The target is a DUF4258 domain-containing protein from Sphingomonadaceae.

Target sequence: MIAFDIDDAGIHTRGRSSLTRHARQRMKDRSIPLSIIEALLDFGERMPCGNGTETCFFTKKSWRHFAAYLGLEARYFERYRSVYVVVANDGEVITTCWRH

Starting nanobody, numbered sequentially along the chain: QVQLQESGGGLVQPGGSLRLSCAASGFTFSPYAMGWFRQAPGKEREFVAASRFGPPGTNYADSVKGRFTISTDNAKNTVYLQMNSLNSGDTAVYYCAASFSFRALRFEAGYFDYWGQGTQVTVSS

Computed backbone of the complex, before any changes:
């Protein structure tokens, strides 16, 4: 399980991942909760971008696994299904956005 | 750094009311959930009530449902617990807690990483 520690980047949860300043701004601008970043890092599929980064996103299968974990609470998360993150090779979250 | 500071505890007669406050500082994003646990002497810490923030909602332990109300003032980063119709079973140290993880959705204390120091609530018969 990946979580952020708030002591390193001003945004910390359980674990050692961090968010860039750019990613933090995108989360605010785009109303993406930290819990969704965590869910993507834990459940999402990863696809290399060719520049040393990866895009992390939900597929039908990975969303189904996350929703099964959530149980009845999944209904509150459904709107975030189209969110993705871009992650550096060291695990740092570089940006996040909504997909169509 | 996140800091949580409780206030409002004290001694009250059965049937009385108290309002607990928890002031939070150091948050740069809303937590997943913020709320209250309590621990009576000789017992394990138990969930009382929480507000979720992303996505929003409230949850209560069955033993307090209908008697306790959680509320928030986001402008002040403060969570309140209004406790009505208190009885001796409510005597405990009450702790404010916060989690940034969706894994706190079932309100197990192990998924809450941030804790206040606690405030004593005593209901004397």

All structures and binding effects described here are computed, not measured.

## Variant 1

With F29D, Y32F, R52Y and F102L, computed binding goes down sharply. In the parent sequence, F29 rests against target I11, R24, M27 and K28, Y32 meets target F77, and R52 pairs with target E73. F102 lies among target E38, A39, F43, F66 and Y69. The variant cannot be docked reliably, so lost aromatic packing and the lost salt bridge are both plausible causes.

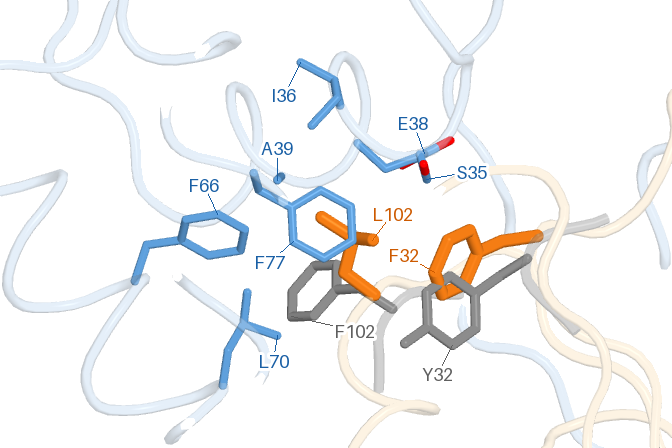
F102L and Y32F near target E38, A39, F66 and F77, with old side chains gray, new ones orange and target residues blue. These views use one predicted model apiece and draw its polar contacts as dashes; the description keeps to bonds found in a majority of the models.

## Variant 2

Predicted affinity is much lower for F29A, F100V, R103P and R106A, and the binding mode is unresolved. Smaller residues replace the rings at 29 and 100, the latter a neighbor of target L34. Proline cannot reproduce the salt bridge from R103 to target D42, and R106, which hydrogen-bonds to the backbone of target Y69, is truncated.

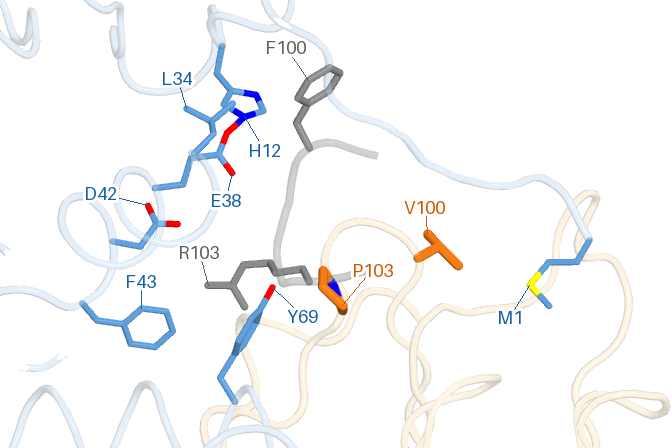
R103P and F100V beside target L34, D42 and Y69.

## Variant 3

Combining F29D, F100E, F102L and L105S sends computed binding far down. Two hydrophobic positions become acidic, the ring at 102 disappears, and serine replaces a leucine that leans on target Y69. Without a dependable model of the complex, these effects cannot be separated.

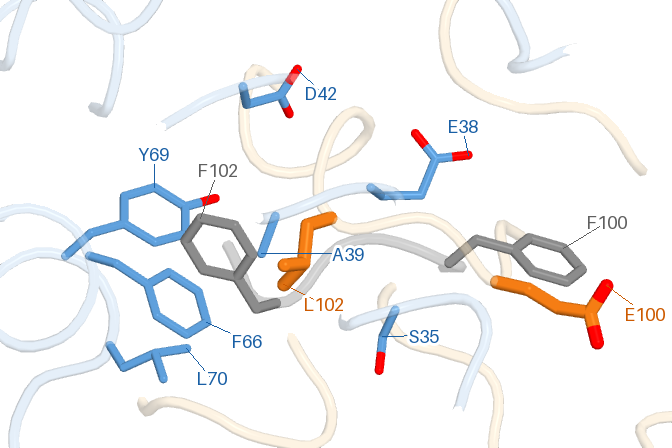
F102L and F100E with target E38, A39, F66 and Y69.

## Variant 4

F100A and F102L give a much lower predicted affinity and no trustworthy placement. Alanine offers target L34 little surface, while leucine lacks a flat face for target F43, F66 and Y69. Changes at these two CDR3 positions suffice for the loss, although neither is tested alone.

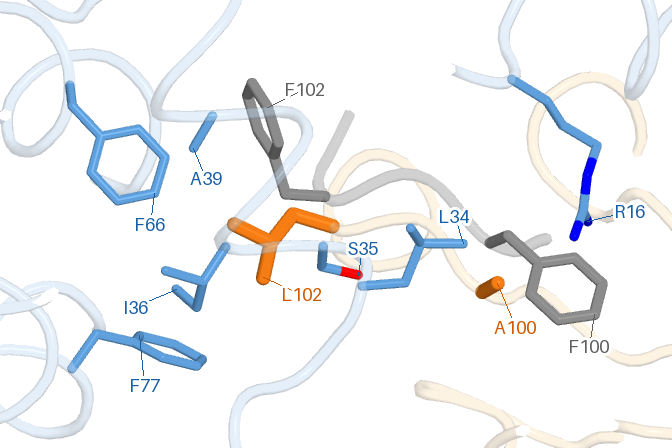
F102L and F100A near target L34, A39, F66 and F77.

## Variant 5

Computed binding goes down with R52F and D113L, and the docking becomes uncertain. D113 has no persistent partner on the target, whereas R52 offsets the charge of target E73. Phenylalanine cannot do so, which makes R52F the likelier cause.

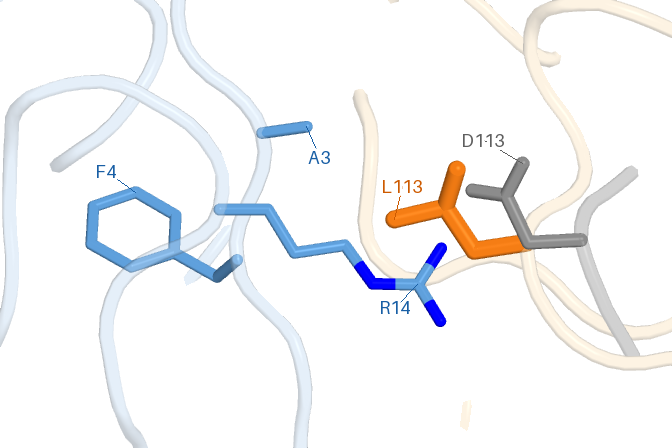
D113L with target A3, F4 and R14.

## Variant 6

For F29D, F102L, A104M and Y111E, predicted affinity is far lower. In the parent sequence, A104 makes no regular target contact and Y111 only grazes target M1. No reliable complex emerges, and suspicion falls mainly on the two well-packed phenylalanines being replaced.

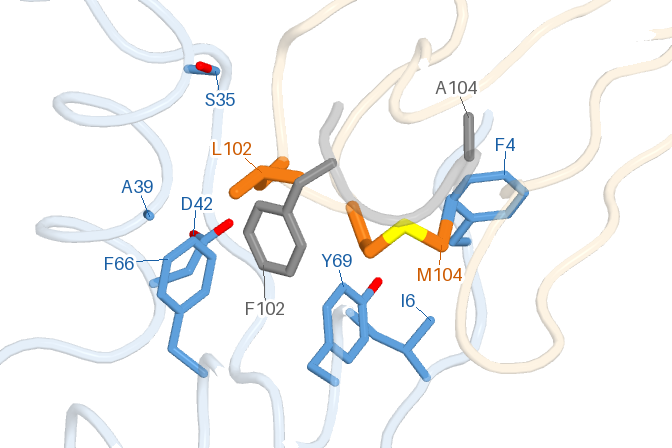
F102L and A104M near target A39, D42, F66 and Y69.

## Variant 7

Predicted affinity is lower with R103K and R106S, which leave the nanobody's placement in doubt. Lysine keeps the charge that suits target D42 but lacks arginine's broad hydrogen-bonding group. Serine is probably too short to reach the backbone of target Y69. Either change could matter.

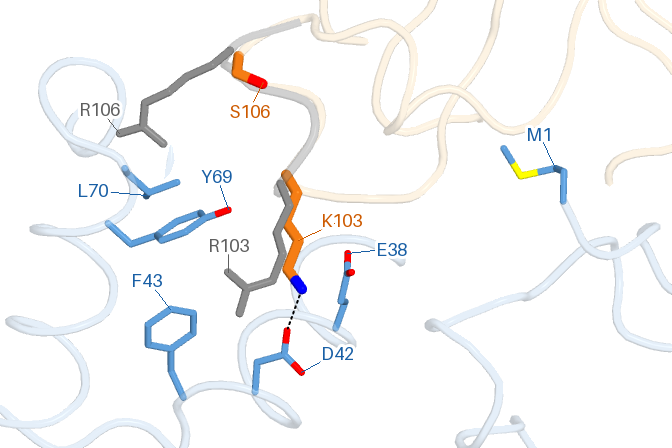
R103K and R106S beside target D42 and Y69.

## Variant 8

R52L, F102R, R103Q and L105G drive computed binding steeply down. The positive partners of target E73 and D42 become neutral, a charge replaces the ring in the largely hydrophobic site around target F66, and the leucine against target Y69 vanishes. Any of these may explain why no convincing complex forms.

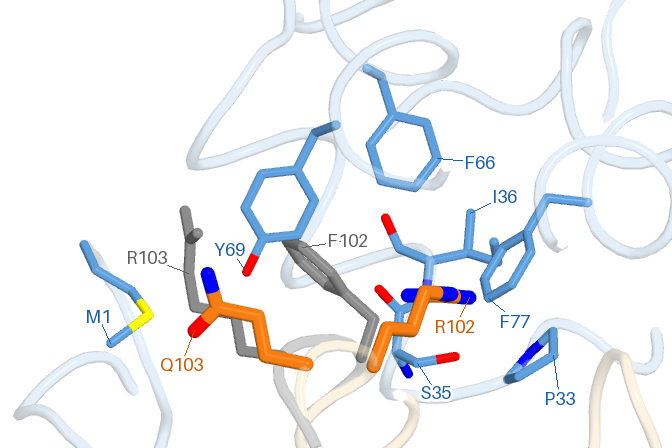
F102R and R103Q, laid onto the earlier design's pose, with target S35, F66, Y69 and F77.

## Variant 9

With Y111E and Y114F, computed binding goes up. The old tyrosines only brush target M1 and I6, respectively, and neither replacement engages the target consistently. Binder R103 also loses its packing against target Y69, so the contacts do not explain the gain. Both substitutions enter the parent sequence.

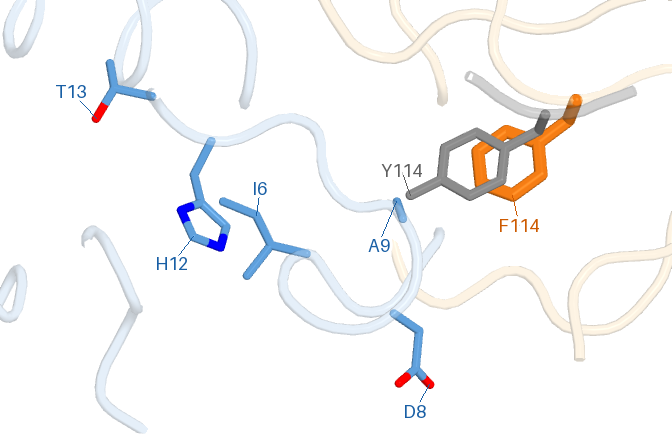
Y114F near target I6, D8 and H12.

## Variant 10

Predicted affinity is higher for F27W, G54F, P55I and F102Y, all of which are carried forward. Y102 retains the aromatic packing and adds a hydrogen bond to target D42, presumably through its hydroxyl, plus a backbone bond to target S35. F54 trades glycine's backbone bond to target S35 for packing against target P33, S35, F77 and Y80.

I55 covers target Y76 and F77 as proline did, and binder P56 now reaches Y76 as the nanobody shifts. W27 has no lasting target contact. The added surface at 54 and the bonds at 102 are plausible contributors, but neither is isolated.

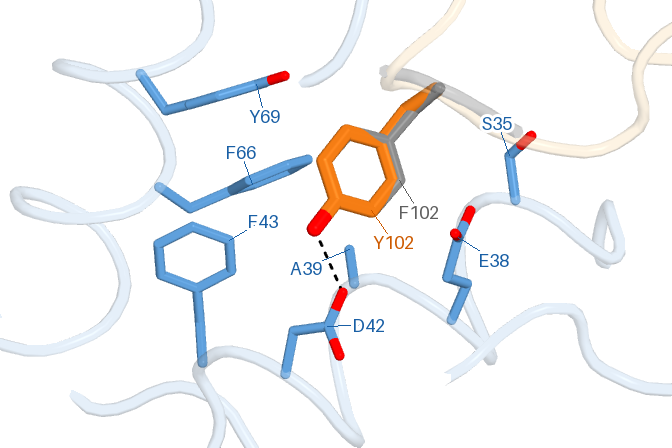
F102Y among target S35, E38, D42, F43, F66 and Y69.

## Variant 11

Computed binding goes down heavily with F54Y, F100T, Y102L and F114Y, and no clear docking remains. Leucine at 102 gives up both the ring and the hydroxyl suited to target D42. Threonine shrinks a residue lying against target I6 and L34, while Y54 adds a polar group to a packed position. Position 114 is peripheral.

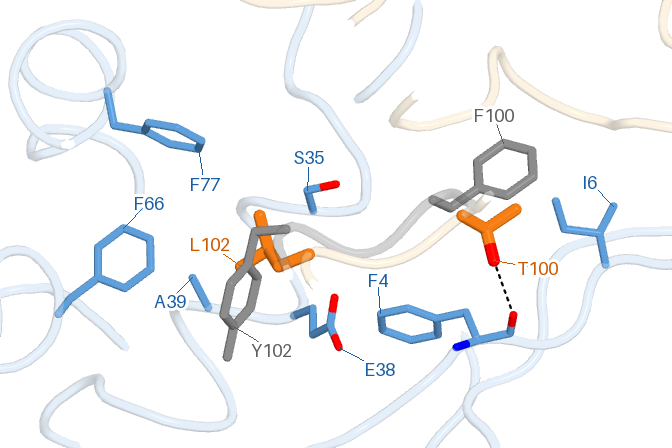
Y102L and F100T near target I6, E38, F66 and F77.

## Variant 12

G26D, F100E, A104M and D113N send computed binding up and join the parent sequence. D26 and E100 each form a salt bridge with target R16. E100 also preserves the packing on target L34 and the backbone bond to target S35, while M104 and N113 remain unengaged.

The nanobody moves, bringing W27 against target Q25 and K28 and T28 against target R24. F29 leaves target R24 and M27, and R106 loses its bond to target Y69. Charge pairing with R16 may drive the gain. F100E also appears in variant 3, so its effect evidently cannot be read from that combination.

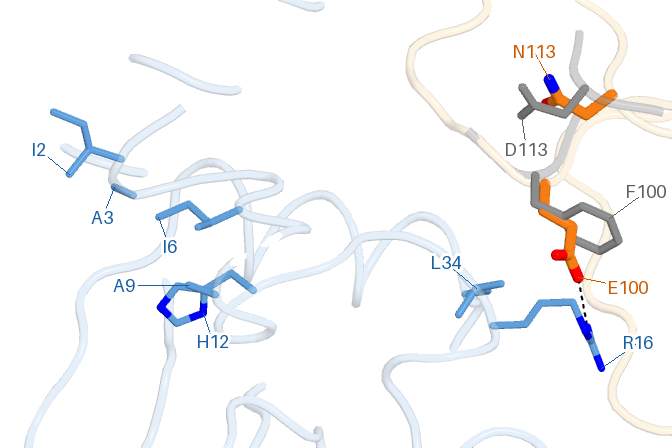
F100E and D113N with target H12, R16 and L34.

## Variant 13

Predicted affinity is much lower after D26P, S30Y, F54M and F114Y. Proline removes an acidic partner of target R16, and methionine replaces the ring beside target F77 and Y80. S30 sits against target M27 and L34, hydrogen-bonding to the latter's backbone, where tyrosine may be too bulky. The complex is too uncertain to distinguish these explanations.

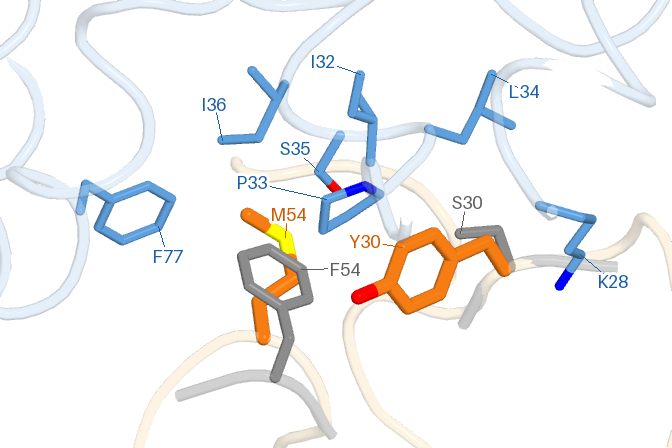
F54M and S30Y, laid onto the earlier design's pose, with target P33, L34, S35 and F77.

## Variant 14

With A33V, L105S and F112Y, computed binding goes a long way down. Positions 33 and 112 have no sustained target contact before or after, and S105 gives up only a faint touch on target Y69. The nanobody nevertheless shifts, and Y102 loses contact with target F43. An indirect effect on loop shape is possible, but the contacts explain little of so large a loss.

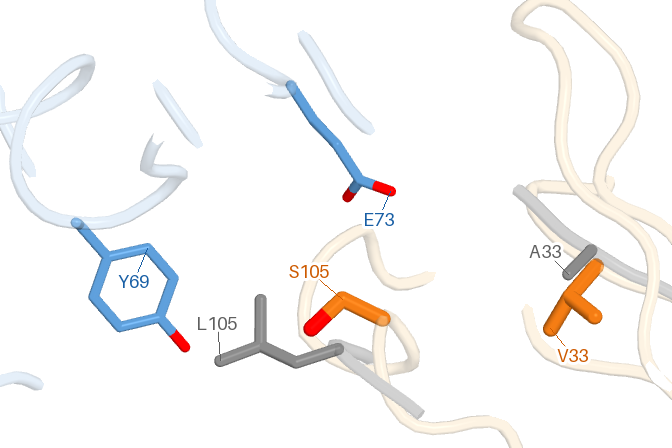
L105S and A33V near target Y69 and E73.

## Variant 15

W27F, I55P, E100F and Y102F restore four starting residues, and predicted affinity is far lower. The variant has no credible placement. It lacks the charge at 100 that pairs with target R16 and the hydroxyl suited to target D42, and offers a smaller ring to target R24, Q25 and K28. The current binding mode may depend on these features together.

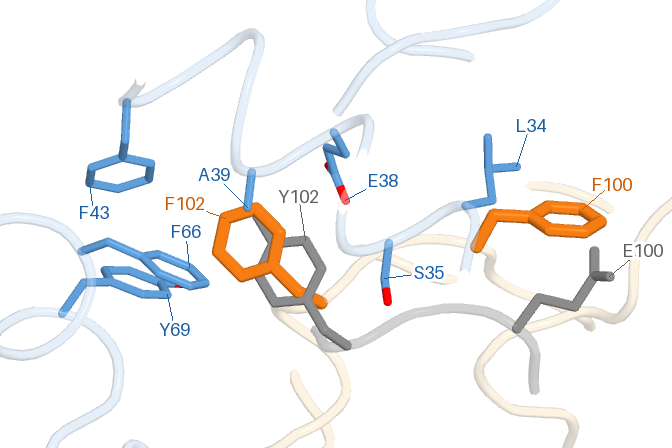
Y102F and E100F with target L34, E38, F43 and Y69.

## Variant 16

Predicted affinity is higher with L105S, A109R and F114L, and the parent sequence takes all three. Marginal contacts from L105 to target Y69 and from F114 to target R16 disappear, and none of the new residues holds a target contact, leaving the gain unexplained. Since L105S is tolerated here, A33V or F112Y becomes the likelier cause of the loss in variant 14.

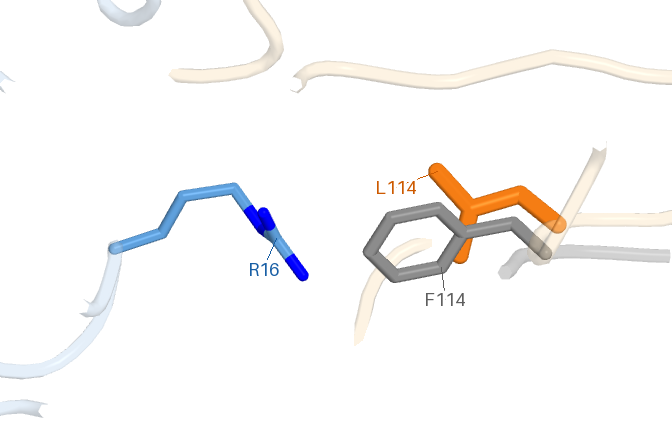
F114L beside target R16.

## Variant 17

Computed binding goes down markedly for W27F, F54Y, E100L and Y102L, with no well-defined complex. Leucine at 100 could still meet target L34 but cannot pair with target R16. Leucine at 102 again sacrifices aromatic packing, along with the hydrogen bond to target D42. Altering the packed rings at 27 and 54 may add to the cost.

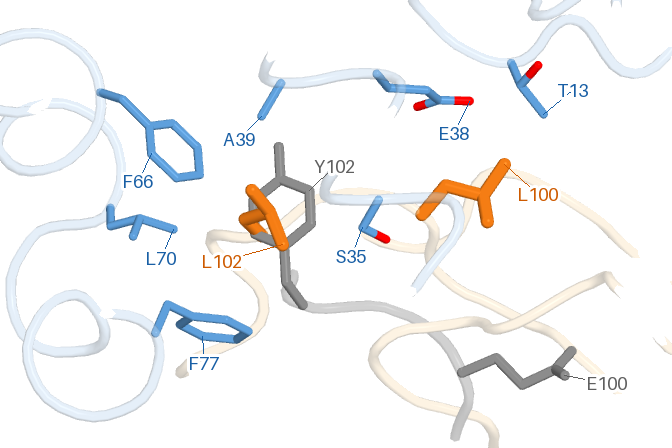
Y102L and E100L near target S35, E38, F66 and F77.

## Variant 18

For W27K, S30L and E100Q, predicted affinity is much lower and the docking is unreliable. Lysine puts a positive charge where tryptophan lies along target R24 and K28, inviting repulsion. Leucine lacks the hydroxyl with which S30 probably binds the backbone of target L34. Glutamine matches glutamate's size but cannot form a salt bridge with target R16.

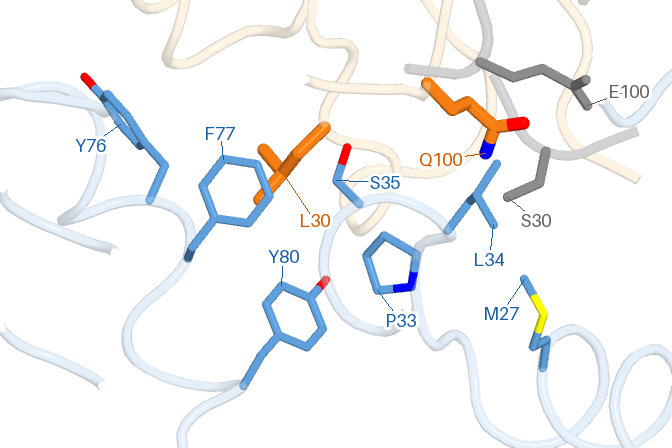
E100Q and S30L with target M27, P33, L34 and S35.

## The final design

Variant 16 is the best design overall, with a confidently modelled interface and a predicted affinity far higher than that of the start. It carries G26D, F27W, G54F, P55I, F100E, F102Y, A104M, L105S, A109R, Y111E, D113N and Y114L.

Final sequence: QVQLQESGGGLVQPGGSLRLSCAASDWTFSPYAMGWFRQAPGKEREFVAASRFFIPGTNYADSVKGRFTISTDNAKNTVYLQMNSLNSGDTAVYYCAASESYRMSRFERGEFNLWGQGTQVTVSS

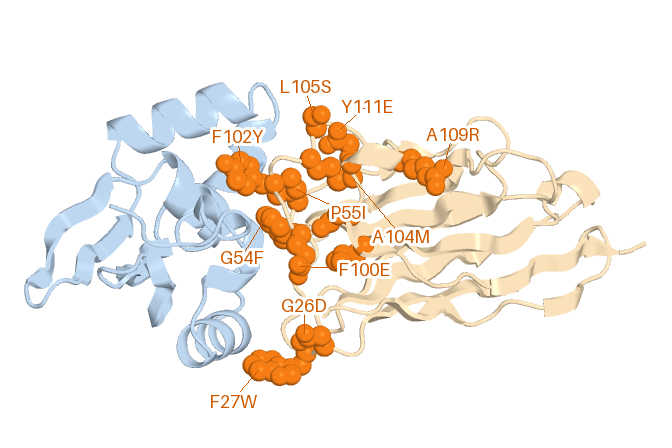
The whole final complex, with the target pale blue, the binder pale orange and side chains that differ from the start as orange spheres.

## What the predictions favor

The predictions favor an aromatic residue at binder position 102, particularly tyrosine, which packs against target F43, F66 and Y69 and hydrogen-bonds to target D42. In CDR2, they favor hydrophobic side chains: F54, I55 and P56 together cover target P33, I36, Y76, F77 and Y80. In CDR1, a large ring at 27 lies along target R24, Q25 and K28, and a small polar residue at 30 meets the backbone of target L34.

Complementary polar groups complete the modelled interface. Binder E100 pairs with target R16, R52 with target E73, and R103 with target D42, although R103 also lies near the like charge of target R14. Binder S101 hydrogen-bonds to target E38. The salt bridge from binder D26 is not among the final contacts.

The predictions argue against leucine at 102, bulk at 30, positive charge at 27 and breaking the established salt bridges. They also counsel caution at 33 and 112, despite their lack of direct contacts. Every variant combines several substitutions, so each of these preferences remains an inference.